# Side-chain replacements in a minibinder against a FluMu prophage protein

The target was the Mu-like prophage FluMu N-terminal domain-containing protein from Oceanospirillaceae, used with this sequence: MSKATIIVICAAGTGYRRAGEVFQQGRNEFPADHFNEAQLEQLRSDRRTELLEGEAVKDSEAQGAVDAKRLAELVAHIGQLDKKDAALWKEDGSPKANAYPKGTTAEERDAAWEAFTDELDKA

The starting design was a helical minibinder of 91 residues: SPPERAVRDRILELLRRIRKFAREEGLTEEDIREPVERFMRDGAEAMRELARDPSEETVDRLLSDNMLDFIRVMRMVRKIVRRKRRERNNQ

Here is the predicted structure of the unmutated complex.
């Protein structure tokens, strides 16, 4: 591993405490030696946390990790936008940032848009 | 009629945006022929449907469908751009 990093994907809301750490919802990055084995076992067994190590970390970095549930909610949100309302859409056909729910990050917007348009290709 | 003109003008404006984006990315008309023909076919079908049912509900739906068609075509054109960039970078 070029970075020796582990990732904890937290499905619980921001502020979730587990394994001696406080997590934010979504992706949390840590040095590979941040947690001891007991803590790692707590994270592996907790259904609210997913532990990514080794090759899985590289795969998630290449994709820009966004929680699957959150992504589905944002894709559904895009589908509900009024396509006639020019104030919601950029010239290139993607939604403006203000068309997304407050608190949506640029990474989340990009991921949701790619997922939405991928589904349009299959239809 | 005003509804027919509104839908037609929207189709023509979106086609203009497709061609503008493609030119800015260095694509030729041949490069985007298939996406453009698809967009125009869908637009012609929309105008025929509007002629059969010129209701406000039909106009609203066709404008929404036209935006979805535009989104699909722009994605097709972006894939062409990415493919050509990869080919140049691999040279």
């Amino acid at each position: 591993m070029s970075k020796a990093t582990i990732i904890v994907i937290c499905a619980a809301g921001t502020g979730y405490r587990r394994a001696g750490e406080v997590f934010q919802q979504g992706r949390n990055e840590f040095p590979a030696d941040h947690f001891n084995e007991a803590q790692l076992e707590q994270l592996r067994s907790d259904r609210r946390t997913e532990l990514l190590e080794g090759e899985a970390v590289k795969d998630s970095e290449a994709q820009g990790a966004v929680d699957a549930k959150r992504l589905a909610e944002l894709v559904a949100h895009i589908g509900q936008l009024d396509k006639k309302d020019a104030a919601l859409w950029k010239e290139d056909g993607s939604p403006k940032a203000n068309a997304y729910p407050k608190g949506t990050t640029a990474e989340e917007r990009d991921a949701a848009w790619e997922a939405f348009t991928d589904e349009l290709d299959k239809a | 009629s005003p509804p027919e003109r509104a839908v037609r003008d929207r189709i023509l404006e979106l086609l203009r945006r497709i061609r503008k984006f493609a030119r800015e990315e260095g694509l030729t008309e041949e490069d985007i022929r298939e996406p453009v023909e698809r967009f125009m076919r869908d637009g012609a079908e929309a105008m025929r449907e509007l002629a059969r049912d010129p209701s406000e509900e039909t106009v609203d739906r066709l404008l929404s469908d036209n935006m979805l068609d535009f989104i699909r075509v722009m994605r097709m054109v972006r894939k062409i751009v990415r493919r050509k960039r990869r080919e140049r970078n691999n040279q």

Let's begin with the site. One side was a target helix carrying hydrophobic W113, F116 and L120, polar T117, and acidic E114, D118 and D121. The other was formed by loop residues, including basic K83 and K84 and the stretch from W89 to G93, which held acidic E91 and D92. The binder laid its third helix across both sides, while its first helix met the loop.

Every structure and every effect on binding described here was computed, and none was measured.

## 1. D60T and F70Y

With D60T and F70Y, the binder was predicted to rank far below the starting design. Binder D60 had rested against target K84, and F70 against target D92 and G93. The variant could not be placed reliably on the target, so its contacts were unknown. Tyrosine's extra hydroxyl may have crowded the loop, but either replacement could have been responsible. Neither was kept.

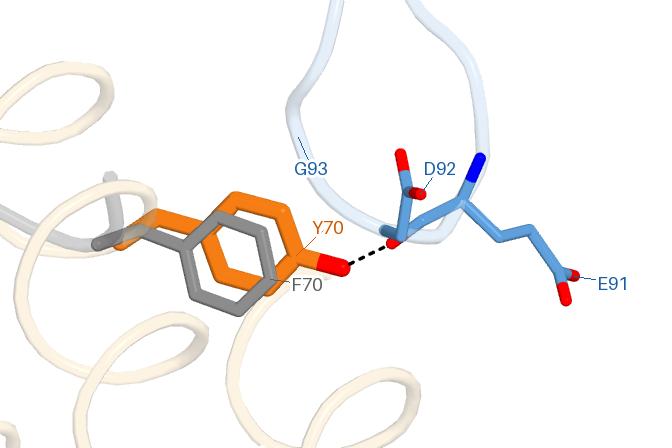
F70Y is shown with the old side chain in gray, the new one in orange, and target E91, D92 and G93 in blue. Only one of the repeated predictions is pictured each time, with dashes for its possible hydrogen bonds; some don't hold up in repeat predictions, and the text doesn't count them.

## 2. I71M

Predicted affinity for the target improved after I71M. On the binder's third helix, isoleucine had touched target G93, W113 and L120. Methionine kept W113 and L120 and exchanged G93 for W89, while binder L68 lost touch with L120. Being longer and unbranched, methionine plausibly fitted better against the tryptophans, whose rings are good partners for its sulfur. This became the best design so far.

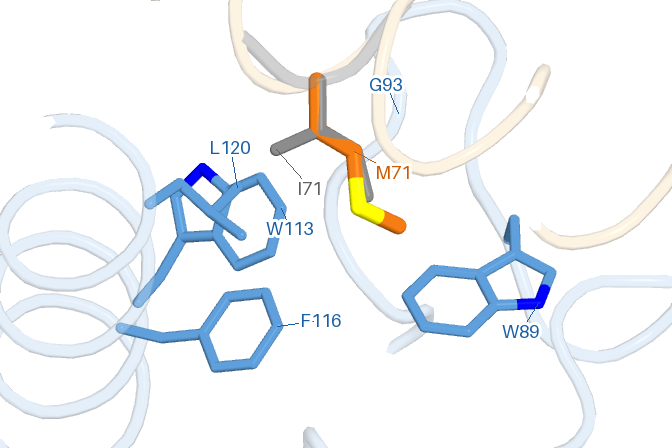
I71M is shown among target W89, G93, W113, F116 and L120, with the old binder laid onto the new pose.

## 3. F21I

Under F21I, modelled binding was better. Phenylalanine, on the first helix, had made no lasting contact with the target, whereas isoleucine met target D92.

Notice that the third helix changed its contacts too. Binder R78 gained a salt bridge to target E114 and a hydrogen bond to T117. Binder R75 lost its own hydrogen bond to T117 and its packing against D121, and M71 left target L120. The smaller side chain may have let the binder settle differently across the site. F21I was carried forward with I71M.

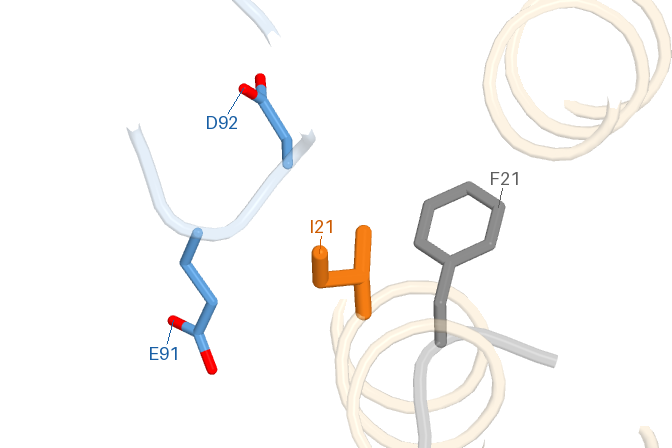
F21I is shown beside target E91 and D92.

## 4. R17I and L68I

When the binder took on R17I and L68I, its predicted engagement was severely impaired. Position 17, on the first helix, still touched target E91, and position 68, on the third, still touched target K83. Binder M71 traded target K83 for L120, and binder K79 gained a salt bridge to target D121.

Removing a positive charge beside E91 may have been costly, as may putting isoleucine, which branches close to the backbone, into helical positions. This variant could not separate the replacements, and both were dropped.

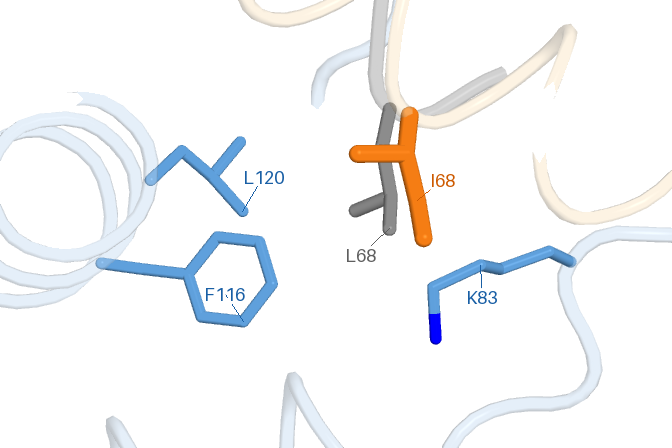
L68I is shown near target K83, F116 and L120.

## 5. F70G and R78I

The F70G and R78I replacements seemed to hurt predicted binding badly. No trustworthy arrangement of the complex emerged, so we can only consider what was removed. Glycine took away the ring that had covered target D92 and G93, and it also tends to destabilize helices. Isoleucine could supply neither R78's salt bridge to target E114 nor its hydrogen bond to T117. Either loss might have sufficed, and the pair was set aside.

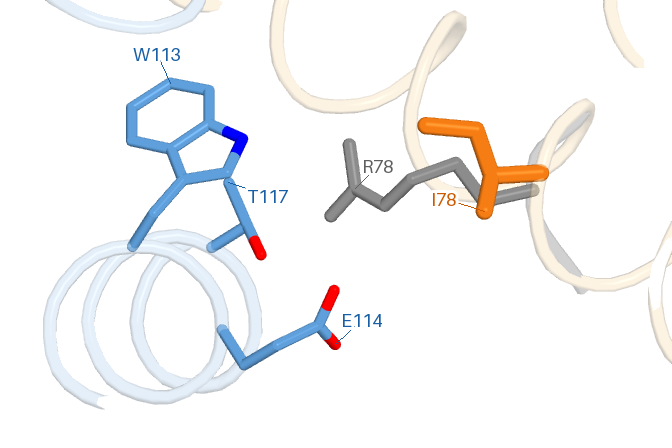
R78I is shown near target W113, E114 and T117, with the variant laid onto the earlier design's pose.

## 6. D65E

With D65E, the binder was expected to rank alongside the best design so far. Neither acid at this third-helix position held a contact with the target, and the replacement lengthened the side chain without altering its charge. Binder L68 and M71 both picked up target L120, so here added contacts brought no evident benefit. The variant was not adopted.

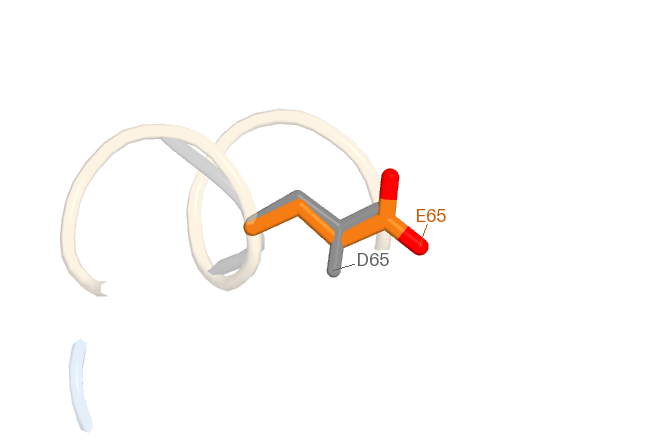
D65E is shown with the old binder laid onto the new pose and no target residue close enough to draw.

## 7. R17V and L68I

Computed affinity fell sharply after R17V and L68I. Binder V17 stayed against target E91 and I68 against target K83, while M71 again moved from K83 to L120. Valine, like isoleucine, is uncharged and branched near the backbone, so the explanations offered for variant 4 could apply here too. Because both variants contained L68I, the blame remained unassigned. Neither replacement was retained.

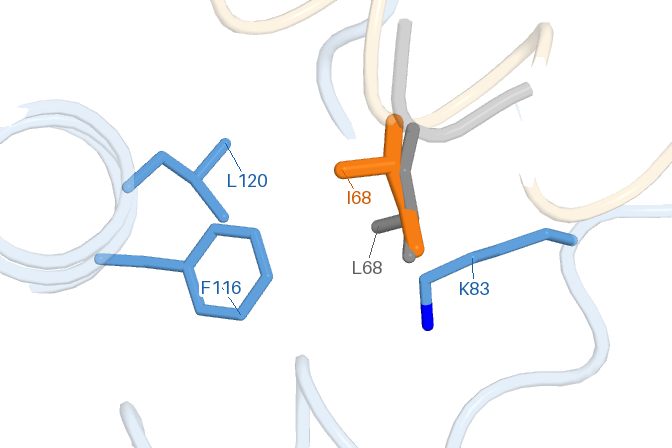
L68I is shown with target K83, F116 and L120.

## 8. R72M

Under R72M, predicted binding was worse. This arginine on the third helix had lain against target L120 and donated a hydrogen bond to its backbone. Methionine touched both L120 and D121, but its side chain had no donor to offer. The lost hydrogen bond probably mattered more than the added contact, and R72 stayed.

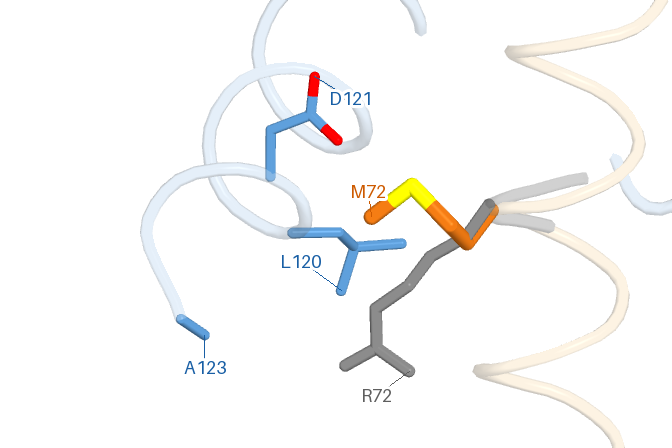
R72M is shown beside target L120, D121 and A123.

## 9. L68E

When the binder took on L68E, its modelled engagement was preserved. Leucine had leaned on target K83. Glutamate kept that contact, formed a salt bridge with the lysine and reached target L120. Binder M71 also gained L120, and R75 gained packing against target D121.

Why no improvement? A charged group pays a price for shedding water, and that may have cancelled the attraction. The best design so far kept its leucine.

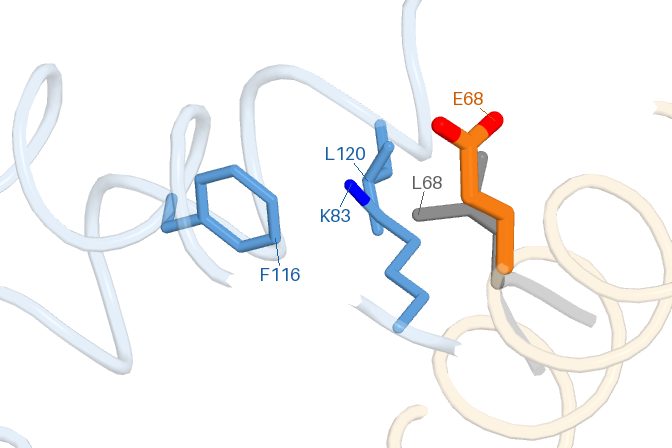
L68E is shown near target K83, F116 and L120.

## 10. L68R

The L68R replacement seemed to hurt computed binding. Like glutamate, arginine kept the contact with target K83 and added L120, but it brought a positive charge close to the lysine. With the same neighbors touched and the charge reversed, repulsion was a reasonable explanation for the difference. L68R was discarded.

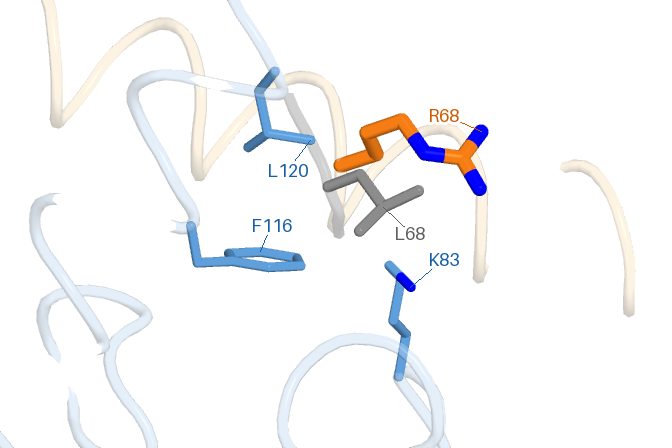
L68R is shown alongside target K83, F116 and L120.

## 11. R82H

With R82H, the binder was predicted to rank about level with the best design so far. R82, toward the end of the third helix, had formed a salt bridge with target E114, while histidine made no persistent contact. Binder R75 gained packing against target D121. The lost bridge appeared dispensable, perhaps because binder R78 also paired with E114. R82H was not carried forward.

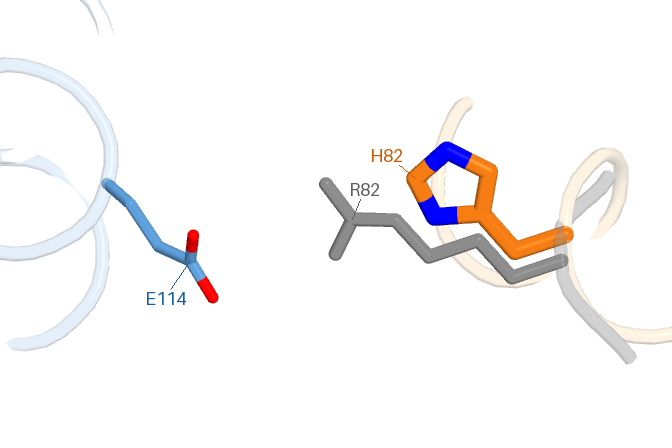
R82H is shown with target E114.

## 12. D65E and D69N

Expected affinity improved after D65E and D69N. Neither third-helix position held a target contact before or after. Binder L68 and M71 gained target L120, but they had also done so with D65E alone, when the outcome was unchanged.

That comparison pointed to D69N, by itself or together with E65, although the contacts did not explain the gain. Removing a negative charge may have suited a site rich in acids. Both replacements entered the best design so far.

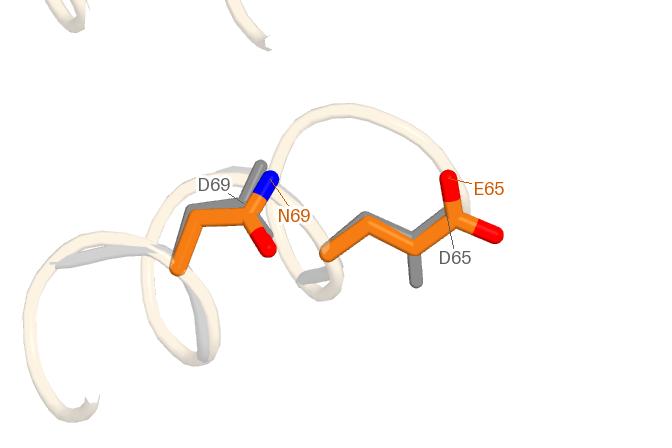
D65E and D69N are shown with the old binder laid onto the new pose and no target residue near enough to draw.

## 13. R72D

Under R72D, modelled binding was worse. Aspartate still touched target L120 but lost arginine's hydrogen bond to its backbone. Binder L68 and M71 also let go of L120, and R75 lost its salt bridge to target D118. A short acid with no hydrogen bond donor was presumably a poor match for the end of this acidic target helix. The replacement was dropped.

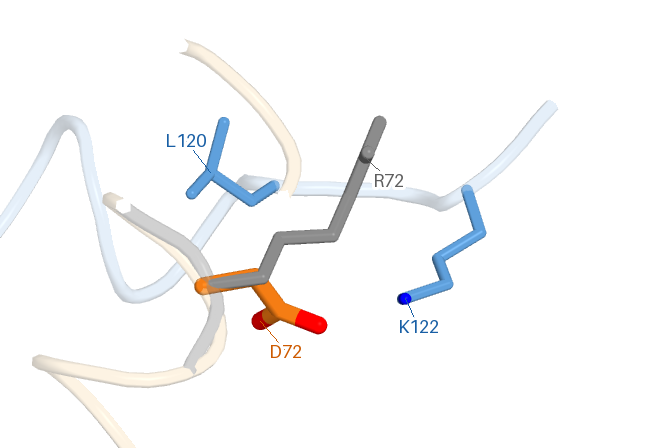
R72D is shown near target L120 and K122, with the old binder laid onto the new pose.

## 14. L63M

When the binder took on L63M, its predicted engagement was essentially preserved. From the third helix, leucine and methionine each rested against target K84, and no other contact changed. Lysine has a long hydrocarbon stem, which either hydrophobic side chain could probably cover about equally well. L63 remained.

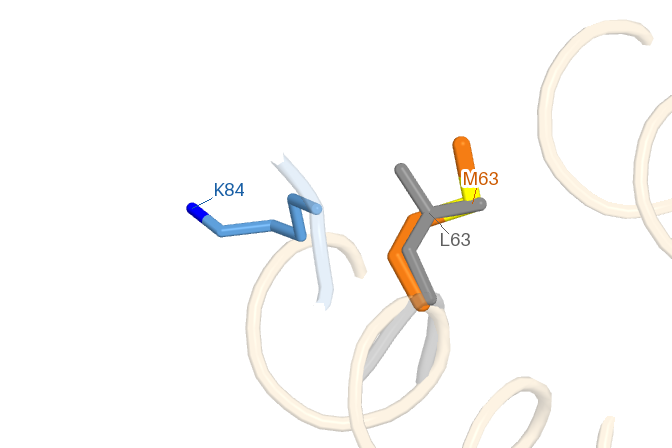
L63M is shown beside target K84.

## 15. R72M

The R72M replacement, now made in the design carrying E65 and N69, seemed to hurt predicted binding. Methionine only grazed target L120, and the backbone hydrogen bond was gone. That bond was lost in every replacement at position 72, which strengthened the inference that it mattered. Arginine was retained.

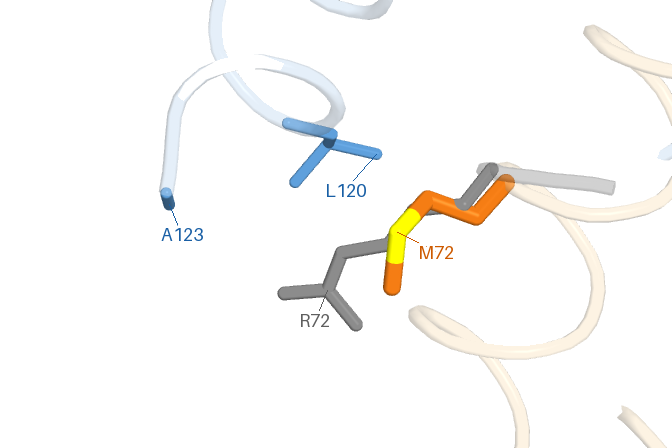
R72M is shown with target L120 and A123.

## 16. R17K and R82P

With R17K and R82P, the binder was predicted to rank far below the best design so far. Lysine kept the contact with target E91 and even added a salt bridge. Proline gave up the bridge to target E114, and binder R78 lost its hydrogen bond to target T117.

Recall that R82H had lost the same E114 bridge without apparent cost. Proline's tendency to disrupt helices was therefore a plausible cause, though a penalty from R17K could not be excluded. Neither was kept.

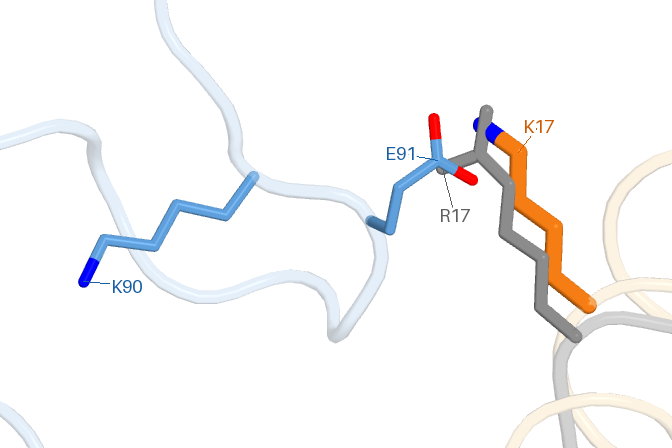
R17K is shown beside target K90 and E91.

## 17. R17I

Computed affinity was reduced after R17I. Isoleucine still touched target E91, so the contacts alone did not explain the loss. Arginine's charge and reach may have suited that acidic neighbor better. The drop was smaller than with R17I and L68I together, suggesting that L68I had added harm, although the parent designs differed. R17 stayed.

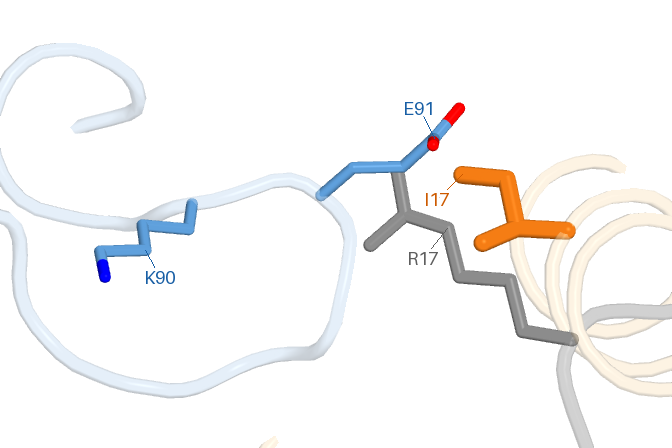
R17I is shown near target K90 and E91.

## What the target wants from a binder

The best design overall was variant 12, which carried F21I, D65E, D69N and I71M and was predicted to bind far better than the start, with a confidently modelled interface.

Its sequence was: SPPERAVRDRILELLRRIRKIAREEGLTEEDIREPVERFMRDGAEAMRELARDPSEETVDRLLSENMLNFMRVMRMVRKIVRRKRRERNNQ

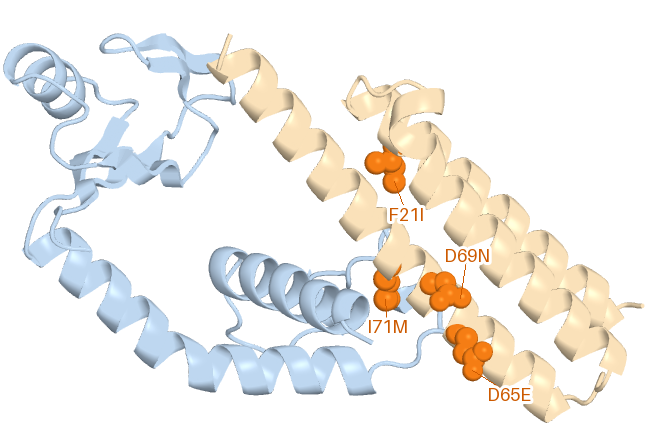
The whole final complex is shown with the target in pale blue, the binder in pale orange, and side chains that differ from the start as orange spheres.

So what should we take away? The predictions favored a hydrophobic center on the binder's third helix, with methionine at 71 reaching target K83, W89, W113 and L120. Around it, binder M67 lay against target K83, W89 and G93, while F70 and M74 covered D92, though these were never varied on their own.

Around that center, the predictions favored arginine at 72 for its hydrogen bond to the backbone of target L120, and arginine at 17 beside target E91. Binder R75 and R78 paired with the acids of the target helix, and K20 with E91, but their separate contributions were untested. Isoleucine was preferred to phenylalanine at 21, next to target D92, and asparagine to aspartate at 69, at least alongside E65.

There was latitude for methionine at 63, glutamate at 68 and histidine at 82. The predictions argued against a positive charge at 68 facing target K83, against losing the donor at 72, and against isoleucine at 17. More tentatively, since these came only in paired replacements, they discouraged isoleucine at 68, glycine or proline within the third helix, and disturbing D60, F70 or R78.